Designing a nanobody against UPF0235 protein Desaf_3000

The target is UPF0235 protein Desaf_3000, with this sequence: MKRSSATSAASALPGCVISIEPGVWRLNIWVQPGANRNEPVGLYQDCCKIKLSAPPVDNKANKALVVYIAGLLGLRKNQVLLENGLTSRRKSLLIHSATEPKWSAVMMD
The starting binder, a nanobody, has this sequence: QVQLQESGGGLVQAGGSLRLSCAASGSISDPKILTWYRQAPGKQREWVATMFGTGSTLYASSVEGRFTLSRDNAKNTVYLQMNSLKPEDTAVYYCNLRQTFGNYWGQGTQVTVSS

Everything said here about structure or binding is computed by a prediction model, not measured, and real binding may differ.

Start with the binder's F52, in the second CDR loop. (Numbers simply count along each chain.) In the starting design, our first incumbent, its ring packs against the target's G23, V24 and H96. Now consider the change F52T. How does this variant fare against the incumbent? Much worse, by prediction, and the incumbent stays. The model no longer settles on a confident placement for T52. Threonine is smaller and has no ring, so it probably cannot fill the space that phenylalanine covers.

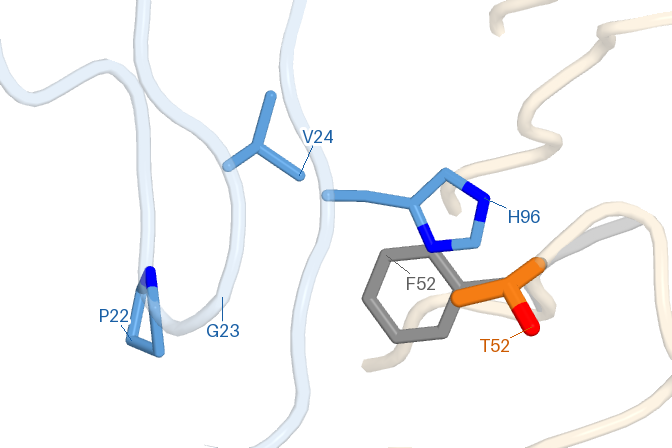
Close-up of F52T laid onto the earlier design's pose, with the old side chain gray, the new one orange and the target's P22, G23, V24 and H96 blue. These views use one predicted model apiece and draw its polar contacts as dashes; the discussion ignores those that don't recur across predictions.

Turn to the third CDR loop, where the binder's R98 forms a salt bridge with the target's E21 and packs on its L94. If we introduce R98G, should we expect the binder to improve? No, a large decline is predicted, so the incumbent is unchanged. No reliable pose emerges. Glycine has no side chain, so it can offer neither the positive charge that answers E21 nor any bulk against L94, which is the likely reason.

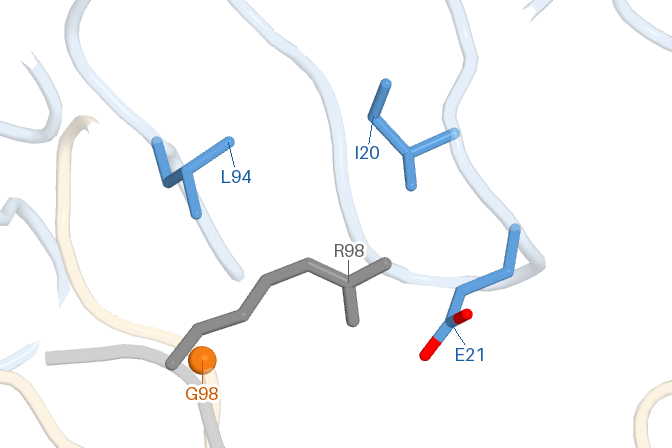
Close-up of R98G laid onto the earlier design's pose, with the target's I20, E21 and L94.

Back to the binder's F52, still resting on the target's G23, V24 and H96. This time the ring is kept and a hydroxyl group added: F52Y. Suppose someone claims that this change would impair recognition of the target. True? True, according to the model, and severely; F52 remains. Again the binding pose is uncertain. The extra polar group may sit poorly here, but with no trustworthy contacts to inspect, that is only a guess.

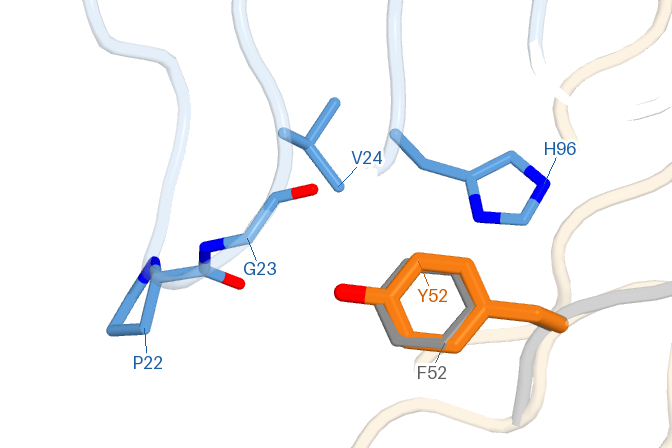
Close-up of F52Y laid onto the earlier design's pose, with the target's P22, G23, V24 and H96.

What about the binder's F101, also in the third CDR loop? Its backbone hydrogen-bonds to the backbone of the target's L82, while its ring packs on L82, E83, N84 and L86. Take F101K: is it an upgrade or a downgrade for binding? A downgrade, and a big one in the predictions, so the incumbent holds its place. The binder is modelled in a different pose, with K101 making no lasting contact with the target. Lysine swaps an aromatic, water-avoiding side chain for a charged one, a likely poor match for the leucines here.

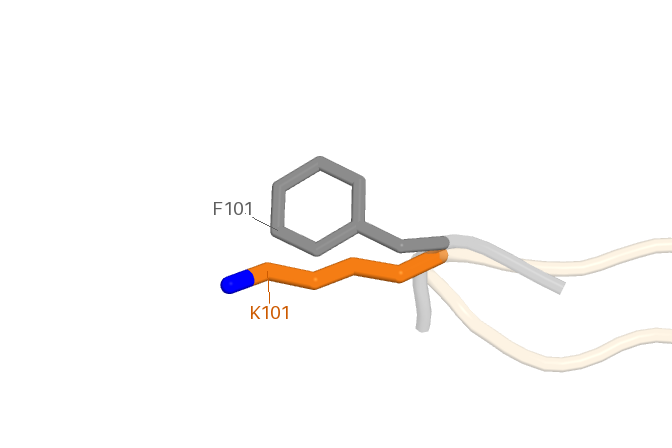
Close-up of F101K, with the old binder laid onto the new pose; no target residue is close enough to be drawn.

Next door, the binder's T100 packs on the target's L82. Since leucine often likes leucine, consider T100L. Does it reduce the binder's predicted affinity for the target? Yes, by a wide margin, and T100 is kept. The model cannot place the new variant with confidence. The target's surface here may be less welcoming to a bulkier, purely greasy side chain than its leucines suggest.

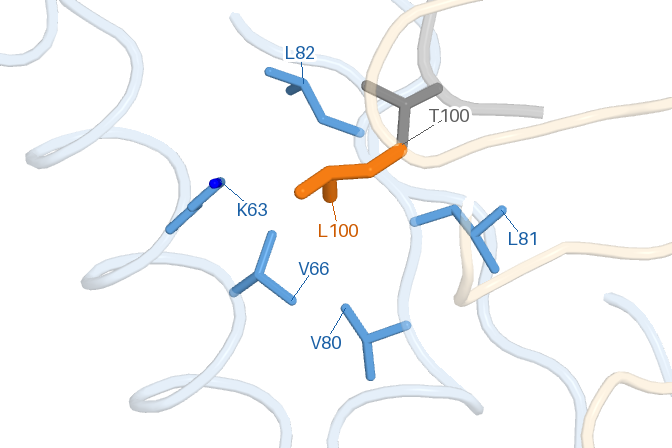
Close-up of T100L, with the target's K63, V66, V80, L81 and L82.

Now the binder's T50, in the second CDR loop, which hydrogen-bonds to the target's E21. An arginine would bring a positive charge towards that negative one. Does T50R leave the predicted binding intact? No, it impairs it badly, and the incumbent stands. No dependable pose is found. Opposite charges attract, but arginine is also far larger than threonine, and crowding is a plausible reason why the charge does not help.

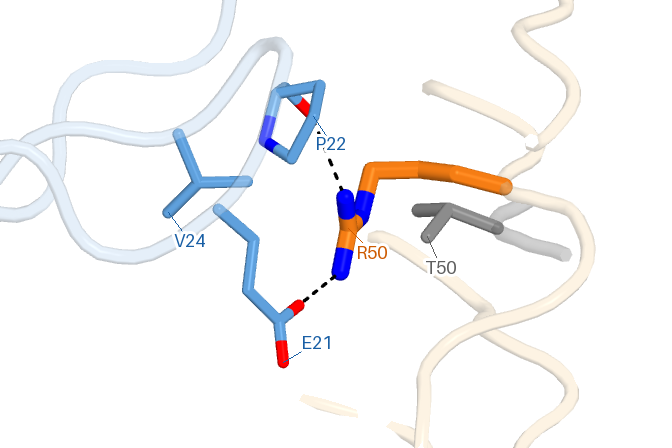
Close-up of T50R, with the target's E21, P22 and V24.

Return to the binder's T100 and its packing on the target's L82, and try a longer polar side chain, T100Q. How does this variant compare with the incumbent? It is predicted to fare worse, though not drastically so, and it is not adopted. Yet look at the contacts: Q100 packs on both L81 and L82 and hydrogen-bonds to the backbone of L82. On paper that is a gain. The contacts therefore don't explain the result; glutamine's extra length may carry a cost that they don't show.

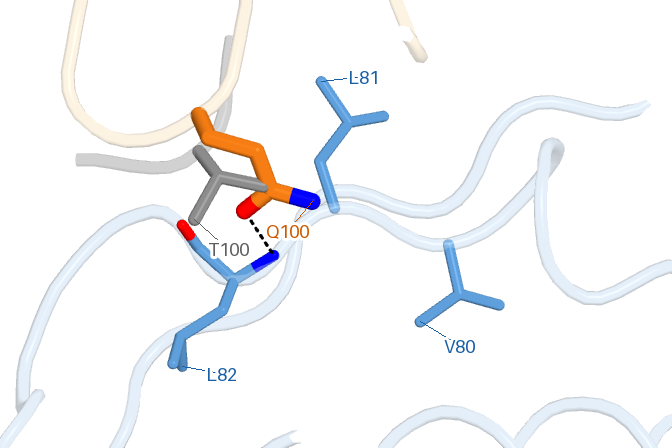
Close-up of T100Q, with the target's V80, L81 and L82.

Could the binder's F52, packed on the target's G23, V24 and H96, give way to a greasy side chain without a ring? If we introduce F52L, should we expect improvement? No, the model expects a steep decline, and phenylalanine stays. The pose is again unreliable. Leucine is water-avoiding too, so greasiness alone does not seem to be enough in this design; the lost ring may matter.

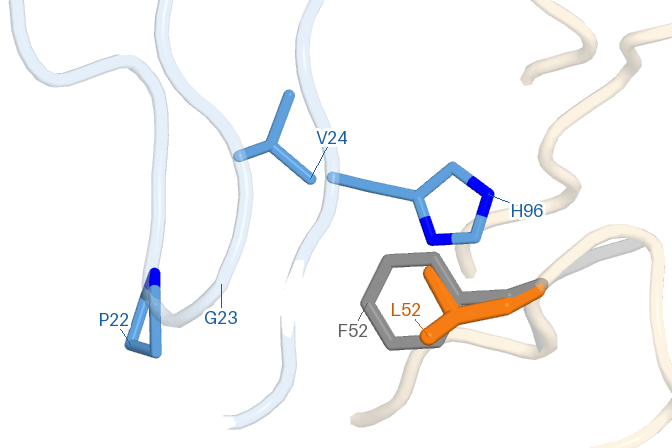
Close-up of F52L laid onto the earlier design's pose, with the target's P22, G23, V24 and H96.

Here is another claim to test. The binder's T100 packs on the target's L82, and T100V, a change that hardly alters size but removes the polar group, would impair recognition. True? True, the predictions say, and strongly; the incumbent survives. V100 makes only glancing contact with L81 and L82. Because the two side chains are so close in size, the loss of polarity is the likelier culprit.

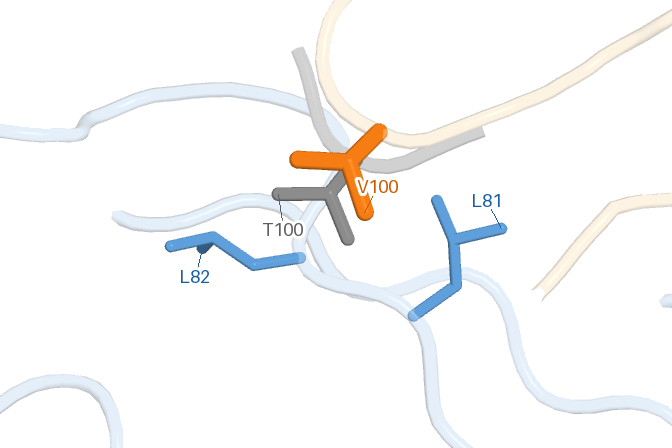
Close-up of T100V, with the target's L81 and L82.

The binder's F101 comes up again, with its backbone bond to the target's L82 and its ring against L82, E83, N84 and L86. Let us shrink it: F101S. Upgrade or downgrade? A downgrade in the model, plain rather than extreme, and F101 is retained. The binder shifts, and S101 holds on to nothing steadily. Elsewhere, the binder's Y37 now bonds to and packs on the target's P22, and its R45 forms a salt bridge with E21. But P31 loses N78, I33 loses V24 and T35 loses its bond to E21. Serine is probably too small and polar to anchor this end of the binder.

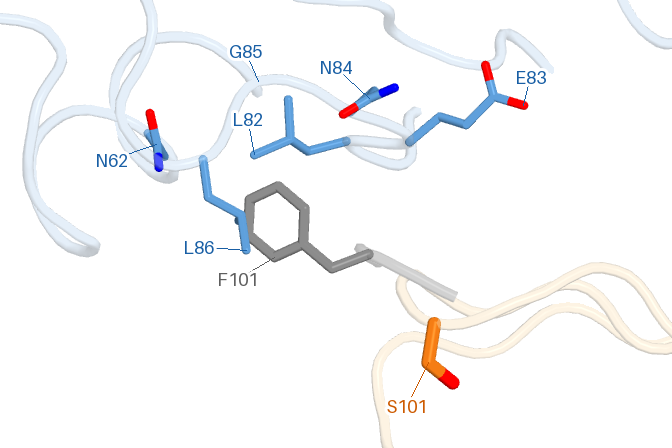
Close-up of F101S, with the target's N62, L82, E83, N84, G85 and L86.

One more idea for the binder's T100, which packs on the target's L82: a short side chain with a negative charge, T100D. Does it reduce the predicted affinity? No, it raises it, and this variant becomes the incumbent. D100 hydrogen-bonds to the backbone of L82. Q100 made such a bond too, so the bond cannot be the whole story; aspartate probably benefits from being both polar and short.

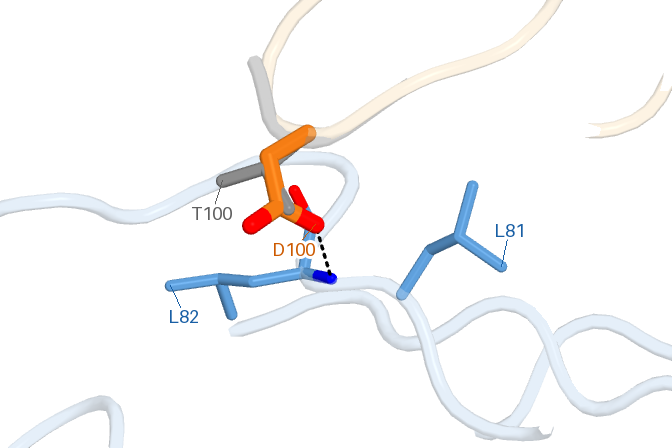
Close-up of T100D, with the target's L81 and L82.

With D100 in place, revisit the binder's T50 and its hydrogen bond to the target's E21. Does T50N leave the predicted binding intact? Yes, and it improves it, so N50 joins D100 in the incumbent. The recorded contact is the same as before, a hydrogen bond to E21, so the contacts don't account for the gain. Asparagine is at least polar and much smaller than arginine, which suits what we have seen here.

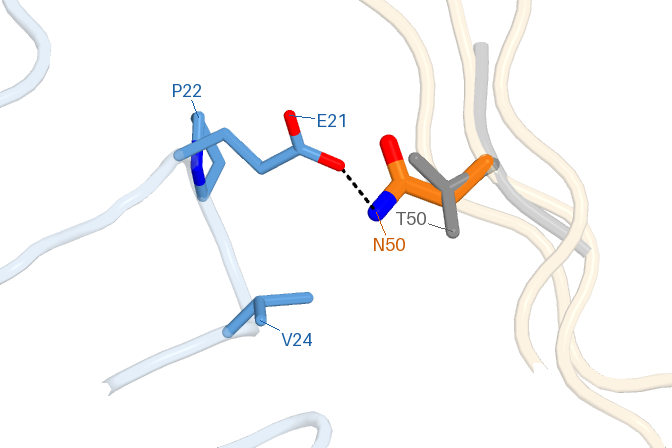
Close-up of T50N, with the target's E21, P22 and V24.

What of the binder's Q99, in the third CDR loop, which only grazes the target's L81 and L82? Swap it: Q99H. How does the variant do beside the incumbent? Far worse, by prediction, and Q99 stays. The pose moves, H99 finds no stable partner, and the binder's F52 loses its packing on V24. So slight a contact hardly explains so large a drop, and the cause remains open.

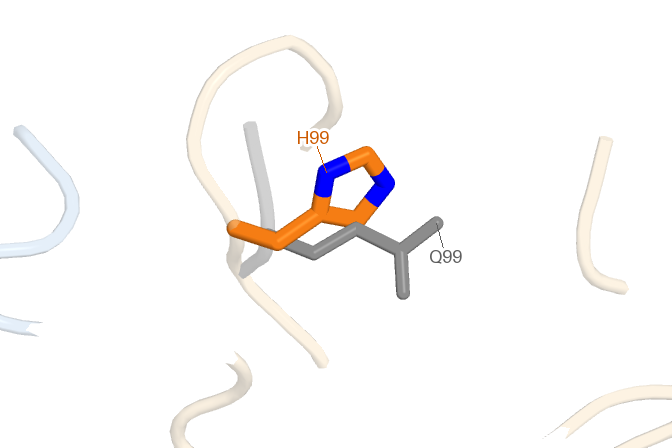
Close-up of Q99H, with the old binder laid onto the new pose; no target residue is close enough to be drawn.

Now a familiar change in a new setting. In the incumbent, with N50 and D100, the binder's F52 packs on the target's V24 and H96. If we introduce F52L here, should we expect improvement? Yes, this time the model expects a better binder, and L52 is carried forward. It packs on H96 and S97. Around it, the binder's T35 packs on E21, N50 adds a hydrogen bond to the backbone of P22, and the backbone of G53 bonds to H96. The same change failed in the starting design, so its value seems to depend on its surroundings, though we cannot say whether N50, D100 or both make the difference.

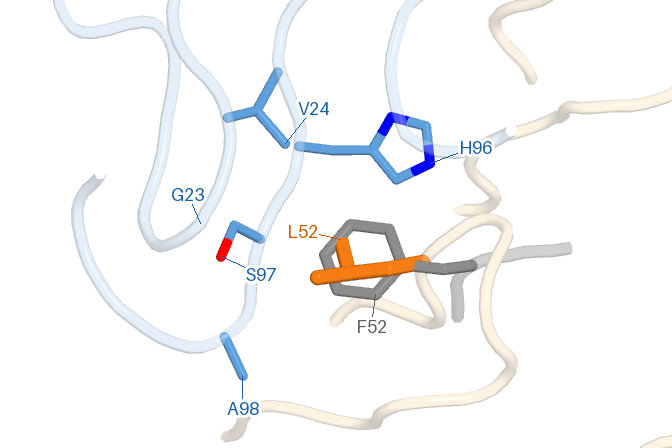
Close-up of F52L in the design carrying N50 and D100, with the target's G23, V24, H96, S97 and A98.

In the first CDR loop, the binder's P31 packs on the target's N78 and L81. Consider the claim that P31Q would impair recognition. True? True, by the model's reckoning, to a moderate degree, and proline stays. Q31 still packs on N78 but loses L81. A polar side chain is probably a weaker partner for that leucine.

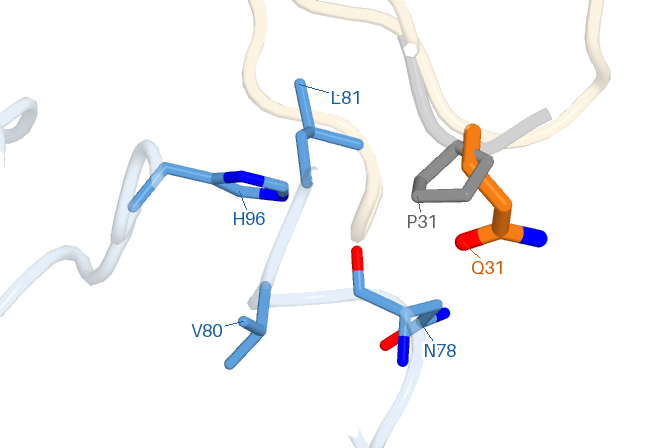
Close-up of P31Q, with the target's N78, V80, L81 and H96.

Finally, the binder's L52 packs on the target's H96 and S97. Replace it with a polar side chain of similar size, L52N. Upgrade or downgrade? A downgrade, and a heavy one in the predictions, so L52 is kept. The binder shifts, N52 merely brushes L81, and the contacts that arrived with L52, made by T35, N50 and G53, disappear. Polarity seems to be the problem, since size barely changes.

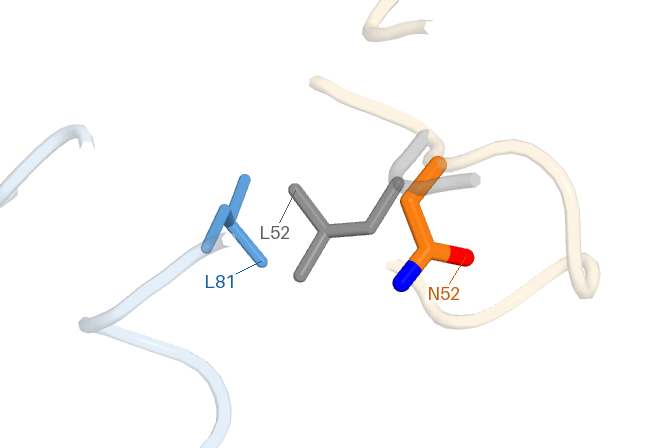
Close-up of L52N, with the old binder laid onto the new pose and the target's L81.

The best design overall is therefore the starting nanobody with T50N, F52L and T100D, predicted to be far better than where we began: QVQLQESGGGLVQAGGSLRLSCAASGSISDPKILTWYRQAPGKQREWVANMLGTGSTLYASSVEGRFTLSRDNAKNTVYLQMNSLKPEDTAVYYCNLRQDFGNYWGQGTQVTVSS

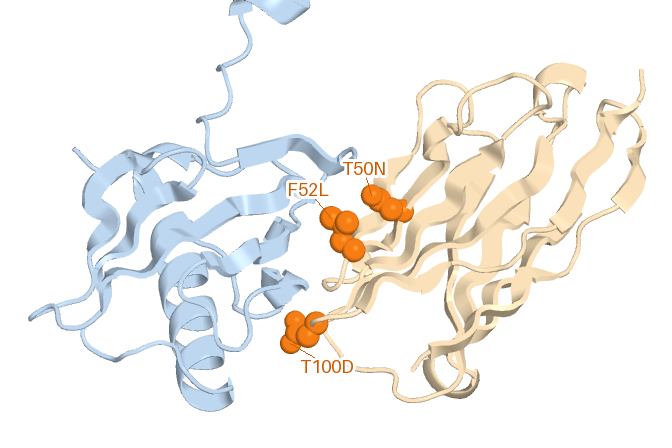
The whole final complex, with the target pale blue, the binder pale orange and the side chains that differ from the start as orange spheres.

So what does this target want from a binder? The predictions favor polar and charged partners around the target's E21. The binder's R98 supplies a positive charge there, and losing it costs a great deal. Position 50 favors a modest polar side chain, asparagine over threonine, and not a bulky arginine.

Beside the target's H96, position 52 wants a water-avoiding side chain: threonine and asparagine both fail. Leucine is the best choice seen, but only alongside N50 and D100; in the original setting phenylalanine did better, and tyrosine did not help.

Near the target's L82, position 100 should be short and polar, with aspartate the favorite. Leucine, valine and the longer glutamine all lose ground. Next to it, phenylalanine at 101 should stay, since neither lysine nor serine replaces its broad contact. Proline at 31 is preferred to glutamine, and Q99 is best not changed to histidine, for reasons still unclear.

The wider lesson is to match each side chain to its neighbors in size as well as chemistry, and to retest a failed change once those neighbors have changed.